The surface that this nanobody covered on dynein light chain Tctex-type 1 was mostly helical. One helix offered acidic, polar and hydrophobic side chains before running into a short loop, and a second helix presented a row of lysines.

Target sequence: MALPEEEVQMIIKQVLDEVVGVNSEYTHKDSVQWNQKTVEGIAKKLVAAGKPYKYIVTSSFLQVSSGSGLNVSTISYWNKLTDTSYMYRWETKTMLAIVYVFAVAI

Starting nanobody sequence: QVQLQESGGGLVQPGGSLRLSCAASGLTISRYTLSWYRQAPGKERELVATTLRSTGETQYADSVKGRFTISRDNAKNTVSLQMNSLKPEDTAVYYCNLFSLSDEPEGDYWGQGTQVTVSS

Folding the sequences together gives this model.
């Protein structure tokens, strides 16, 4: 079975805290590095669980400002009995990060 | 040489308490996010509790919330798990984990585990 949602959300939060931290201020240059380290760190933790799954991990960082909107849509054609996705919204005073994890059974 | 050694496991009756400890040598735990995982026989390993490096915020699996408390002692270089109101389903080998992606010692370190058995 895929990892419980609560465990995946704990992992995502751990990685974002390690890579970025809640007190960091957004710069575009930093966000490029943060995104890369975030998806790599999450994938490492998920793979370490040793389950027979493939993972697709995405992370998007947005600087918080008035008048900004973000809409994200996903669609998956898969085996809904075994395959699942997870979403985590991470917010600080200056930033929003949206993380998706797709777990597809091997 | 990095070593993580768990202790405090054992046999306990349902409703009882245990305190697990993980002593680290060869590294400084203040540089790491600290977690406890467990693995029951025939089951996959699961994350139980975490204390975050940067904020000290704690996270718990729903199955243990209100019963387990993770804590760190940077002076003694140890992380602990206080387990109260133990249930048979808490029976597992418990592992400590130290994790960091920072530019300072990056790593993902695991102890050898300590057995917790909850039965009458």
């Amino acid at each position: 079975m895929a990892l419980p949602e609560e465990e995946v959300q704990m992992i995502i939060k751990q990685v974002l805290d390690e890579v970025v931290g809640v007190n960091s201020e957004y710069t575009h240059k930093d966000s490029v590095q943060w995104n890369q380290k975030t998806v790599e760190g999450i994938a490492k933790k998920l793979v370490a669980a040793g389950k027979p799954y493939k993972y697709i991990v995405t992370s998007s960082f947005l600087q918080v400002s008035s008048g900004s909107g973000l809409n994200v849509s996903t669609i998956s054609y898969w085996n809904k009995l075994t395959d699942t996705s997870y979403m985590y919204r991470w917010e600080t005073k200056t930033m929003l990060a949206i993380v998706y994890v797709f777990a597809v059974a091997i | 040489q990095v070593q993580l050694q768990e202790s405090g496991g054992g046999l306990v009756q349902p409703g009882g308490s245990l305190r697990l400890s993980c002593a680290a040598s060869g590294l400084t735990i203040s540089r790491y996010t600290l977690s406890w995982y467990r693995q029951a026989p025939g089951k996959e390993r699961e994350l139980v509790a975490t204390t975050l490096r940067s904020t000290g915020e704690t996270q718990y699996a729903d199955s243990v919330k209100g019963r387990f408390t993770i804590s760190r002692d940077n002076a003694k270089n140890t992380v602990s798990l206080q387990m109260n109101s133990l249930k048979p389903e808490d029976t597992a080998v418990y592992y400590c984990n130290l994790f960091s992606l920072s530019d300072e010692p990056e790593g993902d370190y695991w102890g050898q585990g300590t057995q917790v058995t909850v039965s009458s």

Every structure and binding outcome here was computed, not measured. Residues are numbered sequentially along each chain, without an antibody numbering scheme.

At the start, the binder's CDR2 loop lay along the first helix, meeting target Met10, Lys13, Gln14, Asp17 and Glu18. CDR3 reached the second helix, where binder Asp103, Glu106 and Asp108 formed salt bridges with target Lys37, Lys44 and Lys45, respectively. Framework residues also took part. Each variant was made from, and compared with, the best design so far, called the template.

The first variant had leucine in place of binder Phe99, a CDR3 residue that rested against target Lys45. The computed verdict was strongly detrimental. The variant could not be placed on the target with confidence, so its contacts were unknown. An aromatic ring offers a broad face to the hydrocarbon stem of a lysine, and the smaller, branched leucine may have been a poor substitute.

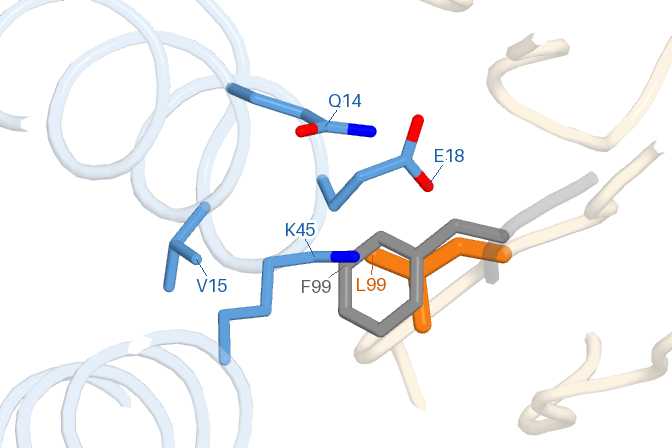
Leucine in place of binder Phe99, with the old side chain gray, the new one orange, and target Gln14, Val15, Glu18 and Lys45 blue. The close-ups each come from a single predicted structure, whose polar contacts are dashed; the description keeps to bonds found in a majority of the models.

Next came valine in place of binder Thr50, which sat in CDR2 and both touched and hydrogen-bonded to target Gln14. The substitution was predicted to reduce affinity, and no reliable bound arrangement emerged. Valine has nearly the shape of threonine but carries a methyl where threonine has a hydroxyl, so the missing hydrogen bond was the likely cost.

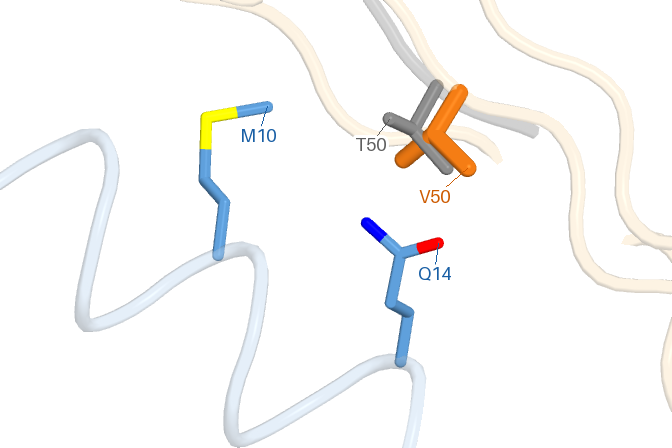
Valine in place of binder Thr50, with target Met10 and Gln14.

Two mutations then came together: valine in place of binder Ile29 in CDR1, and arginine in place of Ser54 in CDR2. Ile29 had no persistent contact with the target, while Ser54 hydrogen-bonded to target Asp17. For predicted binding, the pair was highly beneficial, and this variant became the template.

Val29 likewise made no lasting contact. Arg54 lay against target Asp17 and Gly21, bonded to Asp17 through its own backbone, and formed hydrogen bonds to the backbone of target Asp17 and Glu18. Binder Ser35 also gained a hydrogen bond to target Gln14, as did the backbone of binder Arg53 to Asp17. Arginine suits the end of a helix, where exposed carbonyls can accept its hydrogen bonds. It was the likelier contributor, although this variant alone could not separate the two mutations.

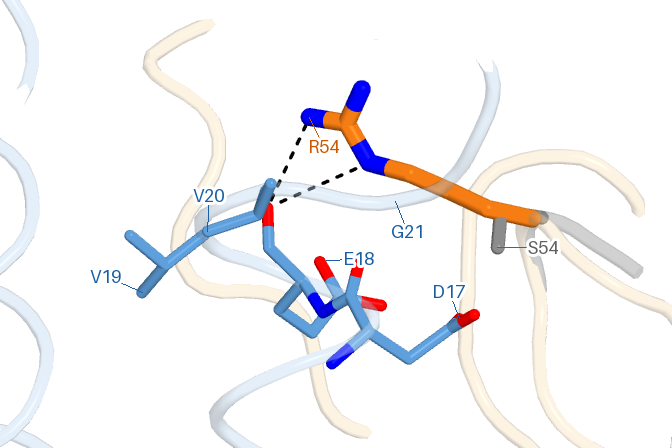
Arginine in place of binder Ser54, with target Asp17 through Gly21.

Leucine in place of binder Phe99 was tried again on this template, where the ring touched target Val15, Glu18 and Lys45. The change was modelled as destabilizing for binding. Leu99 settled against target Gln14 instead. Among other shifts, binder Leu101 exchanged contact with target Gly41 for Val15, and binder Glu106 lost its salt bridge to target Lys44. Phenylalanine apparently spanned the two helices in a way that leucine could not.

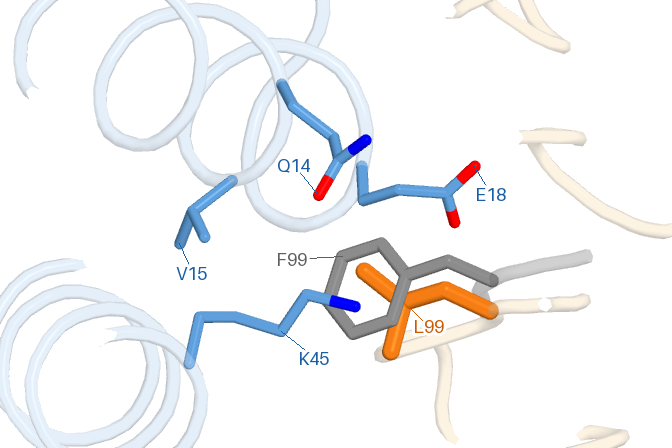
Leucine in place of binder Phe99, with target Gln14, Val15, Glu18 and Lys45.

Another variant put glutamate in place of binder Arg53, a CDR2 residue with a salt bridge to target Glu18 and a backbone hydrogen bond to target Asp17. In the prediction, this mutant looked like a long step backward. It yielded no trustworthy pose. Reversing the charge beside two acidic target residues probably turned attraction into repulsion.

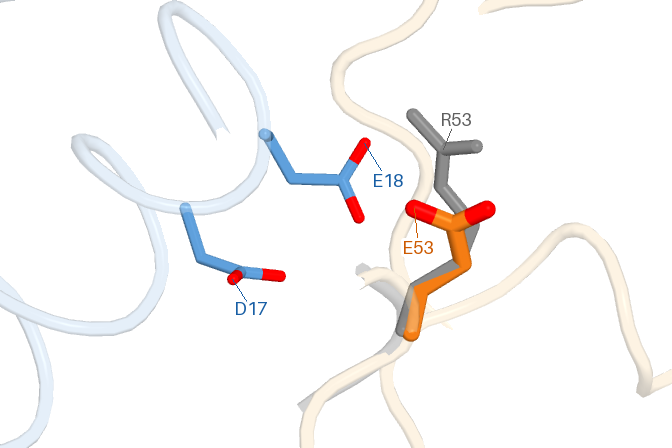
Glutamate in place of binder Arg53, laid onto the template's pose, with target Asp17 and Glu18.

In CDR3, lysine in place of binder Leu101 was combined with isoleucine in place of Asp103. Leu101 touched target Glu18 and Gly41 and bonded to Glu18 through its backbone, whereas Asp103 had no steady partner in this template. The modelled verdict on the pair was severely detrimental, and the binding geometry was left uncertain. Adding a positive charge and removing a negative one near the target's lysines may have been unfavorable, but neither mutation could be blamed individually.

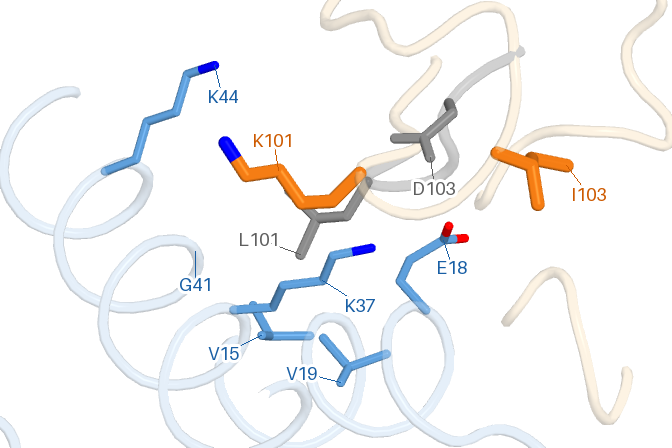
Lysine and isoleucine in place of binder Leu101 and Asp103, laid onto the template's pose, with target Glu18, Lys37, Gly41 and Lys44.

Back in CDR2, methionine in place of binder Arg53 accompanied tryptophan in place of Arg54. Between them, the arginines had engaged target Asp17, Glu18 and Gly21. The substitutions were predicted to reduce affinity greatly. No dependable complex was obtained. Losing both positive charges beside an acidic patch was a plausible cause, though the bulk of tryptophan could also have mattered.

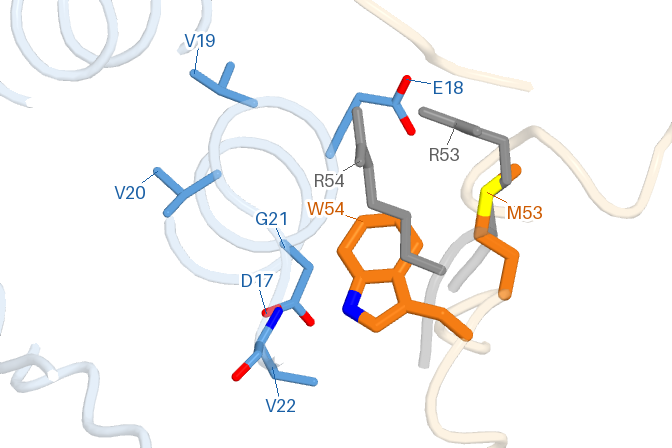
Methionine and tryptophan in place of binder Arg53 and Arg54, with target Asp17 through Val22.

One position along, serine went in place of binder Thr55, which touched target Val22 and hydrogen-bonded to target Asp17 through both side chain and backbone. For modelled binding, the mutation was beneficial, and it was carried forward.

Ser55 kept both bonds to Asp17 but gave up the Val22 contact. Binder Arg54 traded a bond to the target backbone at Asp17 for one at Val20, and binder Ser35 lost its bond to target Gln14. Removing a methyl while keeping the hydroxyl may have let the loop settle more comfortably.

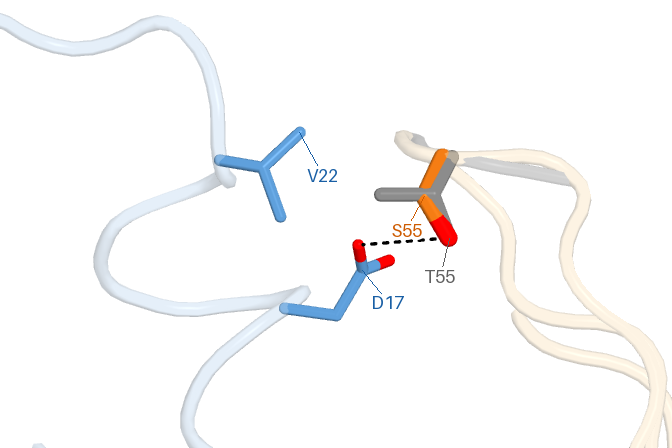
Serine in place of binder Thr55, with target Asp17 and Val22.

The next variant restored serine in place of binder Arg54, which by now lay across target Asp17, Glu18 and Gly21 and bonded to the backbone of Glu18 and Val20. The change was computed to be strongly destabilizing for binding. Ser54 reached only Asp17, and new contacts from its neighbors did not compensate. Because binder Val29 remained, this reversal isolated the arginine, whose value probably lay in its reach to the helix end.

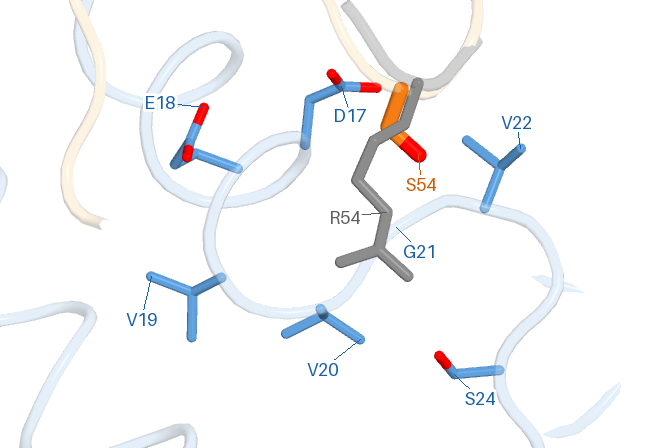
Serine in place of binder Arg54, with target Asp17 through Val22 and Ser24.

Serine was also tried in place of binder Leu52, which nestled against target Lys13, Gln14 and Asp17. As modelled, this mutant looked like a major setback. Ser52 only grazed Asp17, binder Arg53 and Arg54 lost their backbone bonds to that residue, and binder Glu57 came near its like charge. The leucine seemed to seat CDR2 on the helix, a reminder that a hydrophobic side chain can fit against the carbon stems of polar ones.

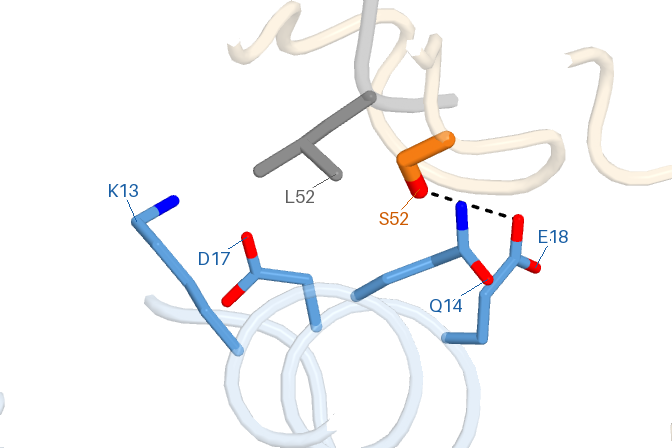
Serine in place of binder Leu52, with target Lys13, Gln14, Asp17 and Glu18.

Asparagine then went in place of binder Leu101, which in this template contacted target Val15, Glu18 and Gly41 and made a backbone bond to Glu18. The predicted verdict was heavily detrimental. Asn101 touched target Val19 and hydrogen-bonded to the backbone of target Lys37, but the leucine's contacts were gone. A polar amide was probably ill suited to the partly hydrophobic space between the helices.

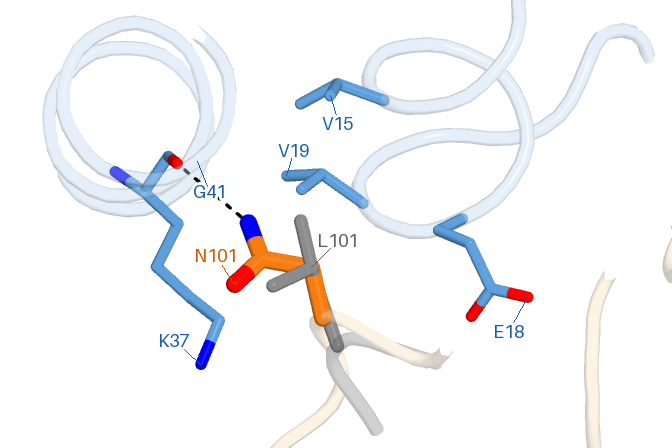
Asparagine in place of binder Leu101, with target Val15, Glu18, Val19, Lys37 and Gly41.

Tyrosine in place of binder Leu101 altered the same contact with target Val15, Glu18 and Gly41. This substitution lowered predicted affinity, though less than asparagine had. Tyr101 lay along target Lys37, Glu40, Gly41 and Lys44 and hydrogen-bonded to Glu40. The larger ring engaged only the second helix, which suggested that leucine's advantage was fitting between the two.

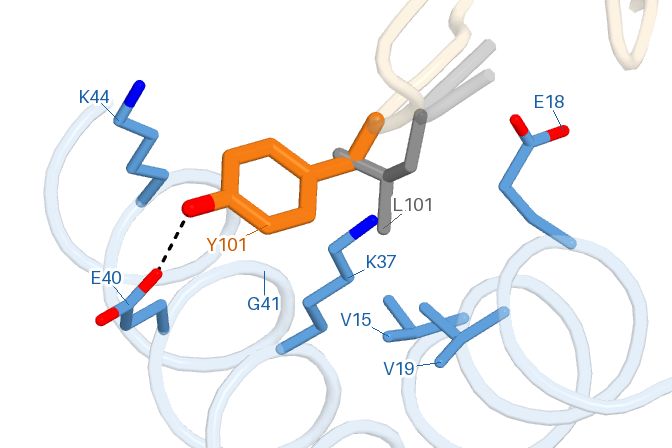
Tyrosine in place of binder Leu101, with target Val15, Glu18, Lys37, Glu40, Gly41 and Lys44.

A double variant joined tyrosine in place of binder Arg53 with leucine in place of Phe99. The arginine had engaged target Asp17 and Glu18, and the phenylalanine target Val15, Glu18 and Lys45. For computed binding, the combination was very harmful. Tyr53 merely brushed Asp17 and Glu18, and Leu99 scarcely reached target Gln14 and Lys45. Both loops appeared to loosen their hold, although this variant did not reveal each mutation's share.

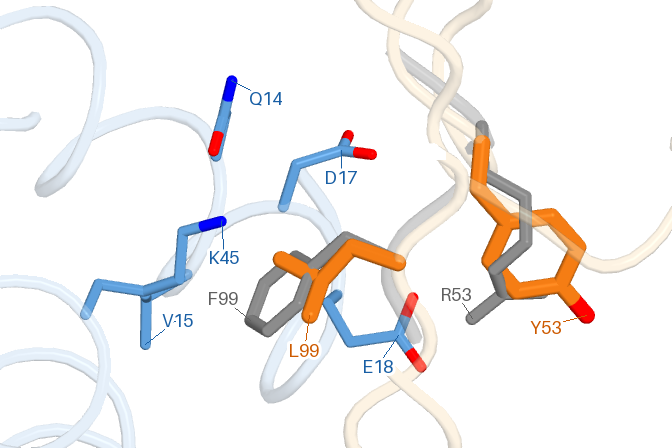
Tyrosine and leucine in place of binder Arg53 and Phe99, with target Gln14, Val15, Asp17, Glu18 and Lys45.

Further along CDR3, tyrosine went in place of binder Glu106, the salt-bridge partner of target Lys44. The change was predicted to destabilize binding. Tyr106 still leaned on Lys44, but a neutral ring evidently did not make up for the lost charge pairing.

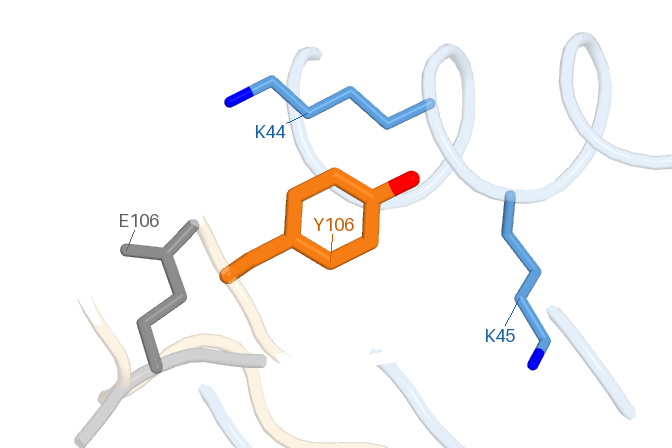
Tyrosine in place of binder Glu106, with target Lys44 and Lys45.

The adjacent position received threonine in place of binder Pro105, which had no sustained contact with the target. In the prediction, this mutant looked like an improvement, and it became the template. Thr105 made no steady contact either, although binder Ser35 regained its bond to target Gln14 and binder Ser55 now touched target Val22. Local contacts did not explain the gain. Freeing the backbone from proline's ring may have let CDR3 adjust.

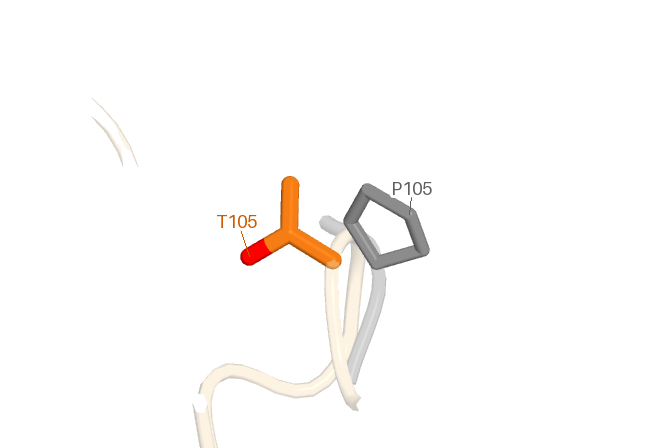
Threonine in place of binder Pro105, with no target residue near enough to be drawn.

Tyrosine in place of binder Arg53 was then tested alone, where the arginine paired with target Glu18 and bonded through its backbone to target Asp17. The computed verdict was detrimental. Tyr53 made only glancing contact with those residues. Binder Arg54 also lost target Val20 and Gly21, and binder Ser55 lost target Val22, so the salt bridge probably helped to position the rest of the loop.

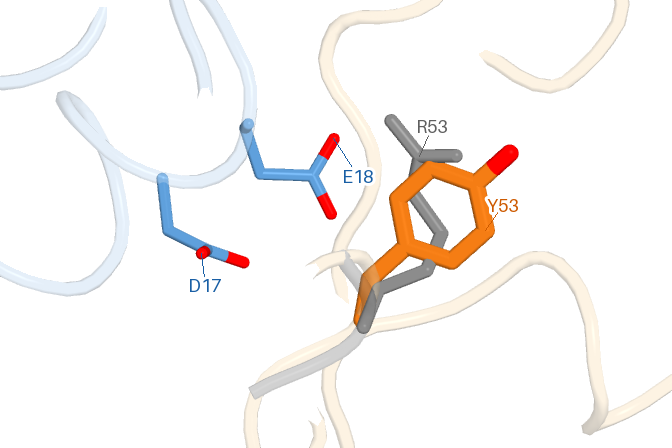
Tyrosine in place of binder Arg53, with target Asp17 and Glu18.

The best design overall carried valine in place of Ile29, arginine in place of Ser54, serine in place of Thr55 and threonine in place of Pro105. It was predicted to bind far better than the starting nanobody, and its interface was modelled with confidence.

Final nanobody sequence: QVQLQESGGGLVQPGGSLRLSCAASGLTVSRYTLSWYRQAPGKERELVATTLRRSGETQYADSVKGRFTISRDNAKNTVSLQMNSLKPEDTAVYYCNLFSLSDETEGDYWGQGTQVTVSS

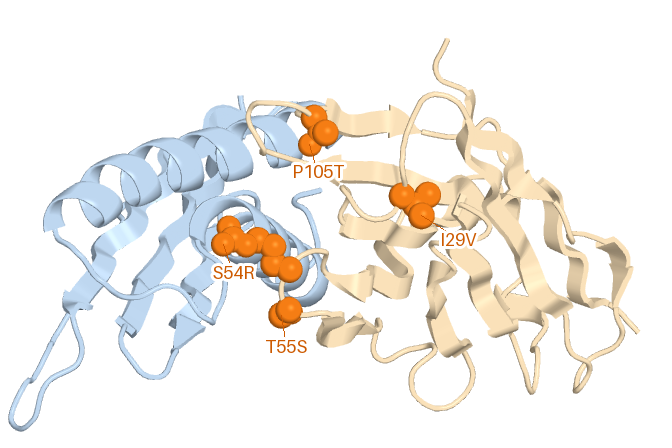
The whole final complex, with the target pale blue, the binder pale orange and the mutated side chains as orange spheres.

Taken together, the predictions favored a binder whose CDR2 gripped the acidic end of the first helix. That meant a hydroxyl at binder position 50 for target Gln14, leucine at 52 to seat the loop, arginine at 53 for target Glu18, arginine at 54 for the backbone at the helix end, and a small serine at 55 for target Asp17.

In CDR3, they favored hydrophobic side chains that spanned both helices, phenylalanine at 99 and leucine at 101, along with glutamate at 106 facing target Lys44. Threonine was preferred to proline at 105, for uncertain reasons. Binder Asp103 and Asp108 also paired with target lysines, but neither was tested alone, and nor was Val29. The changes to avoid, by these predictions, were removing or reversing the CDR2 positive charges, shrinking Leu52 or Phe99, making position 101 polar or bulkier, and giving up a salt bridge for an aromatic contact.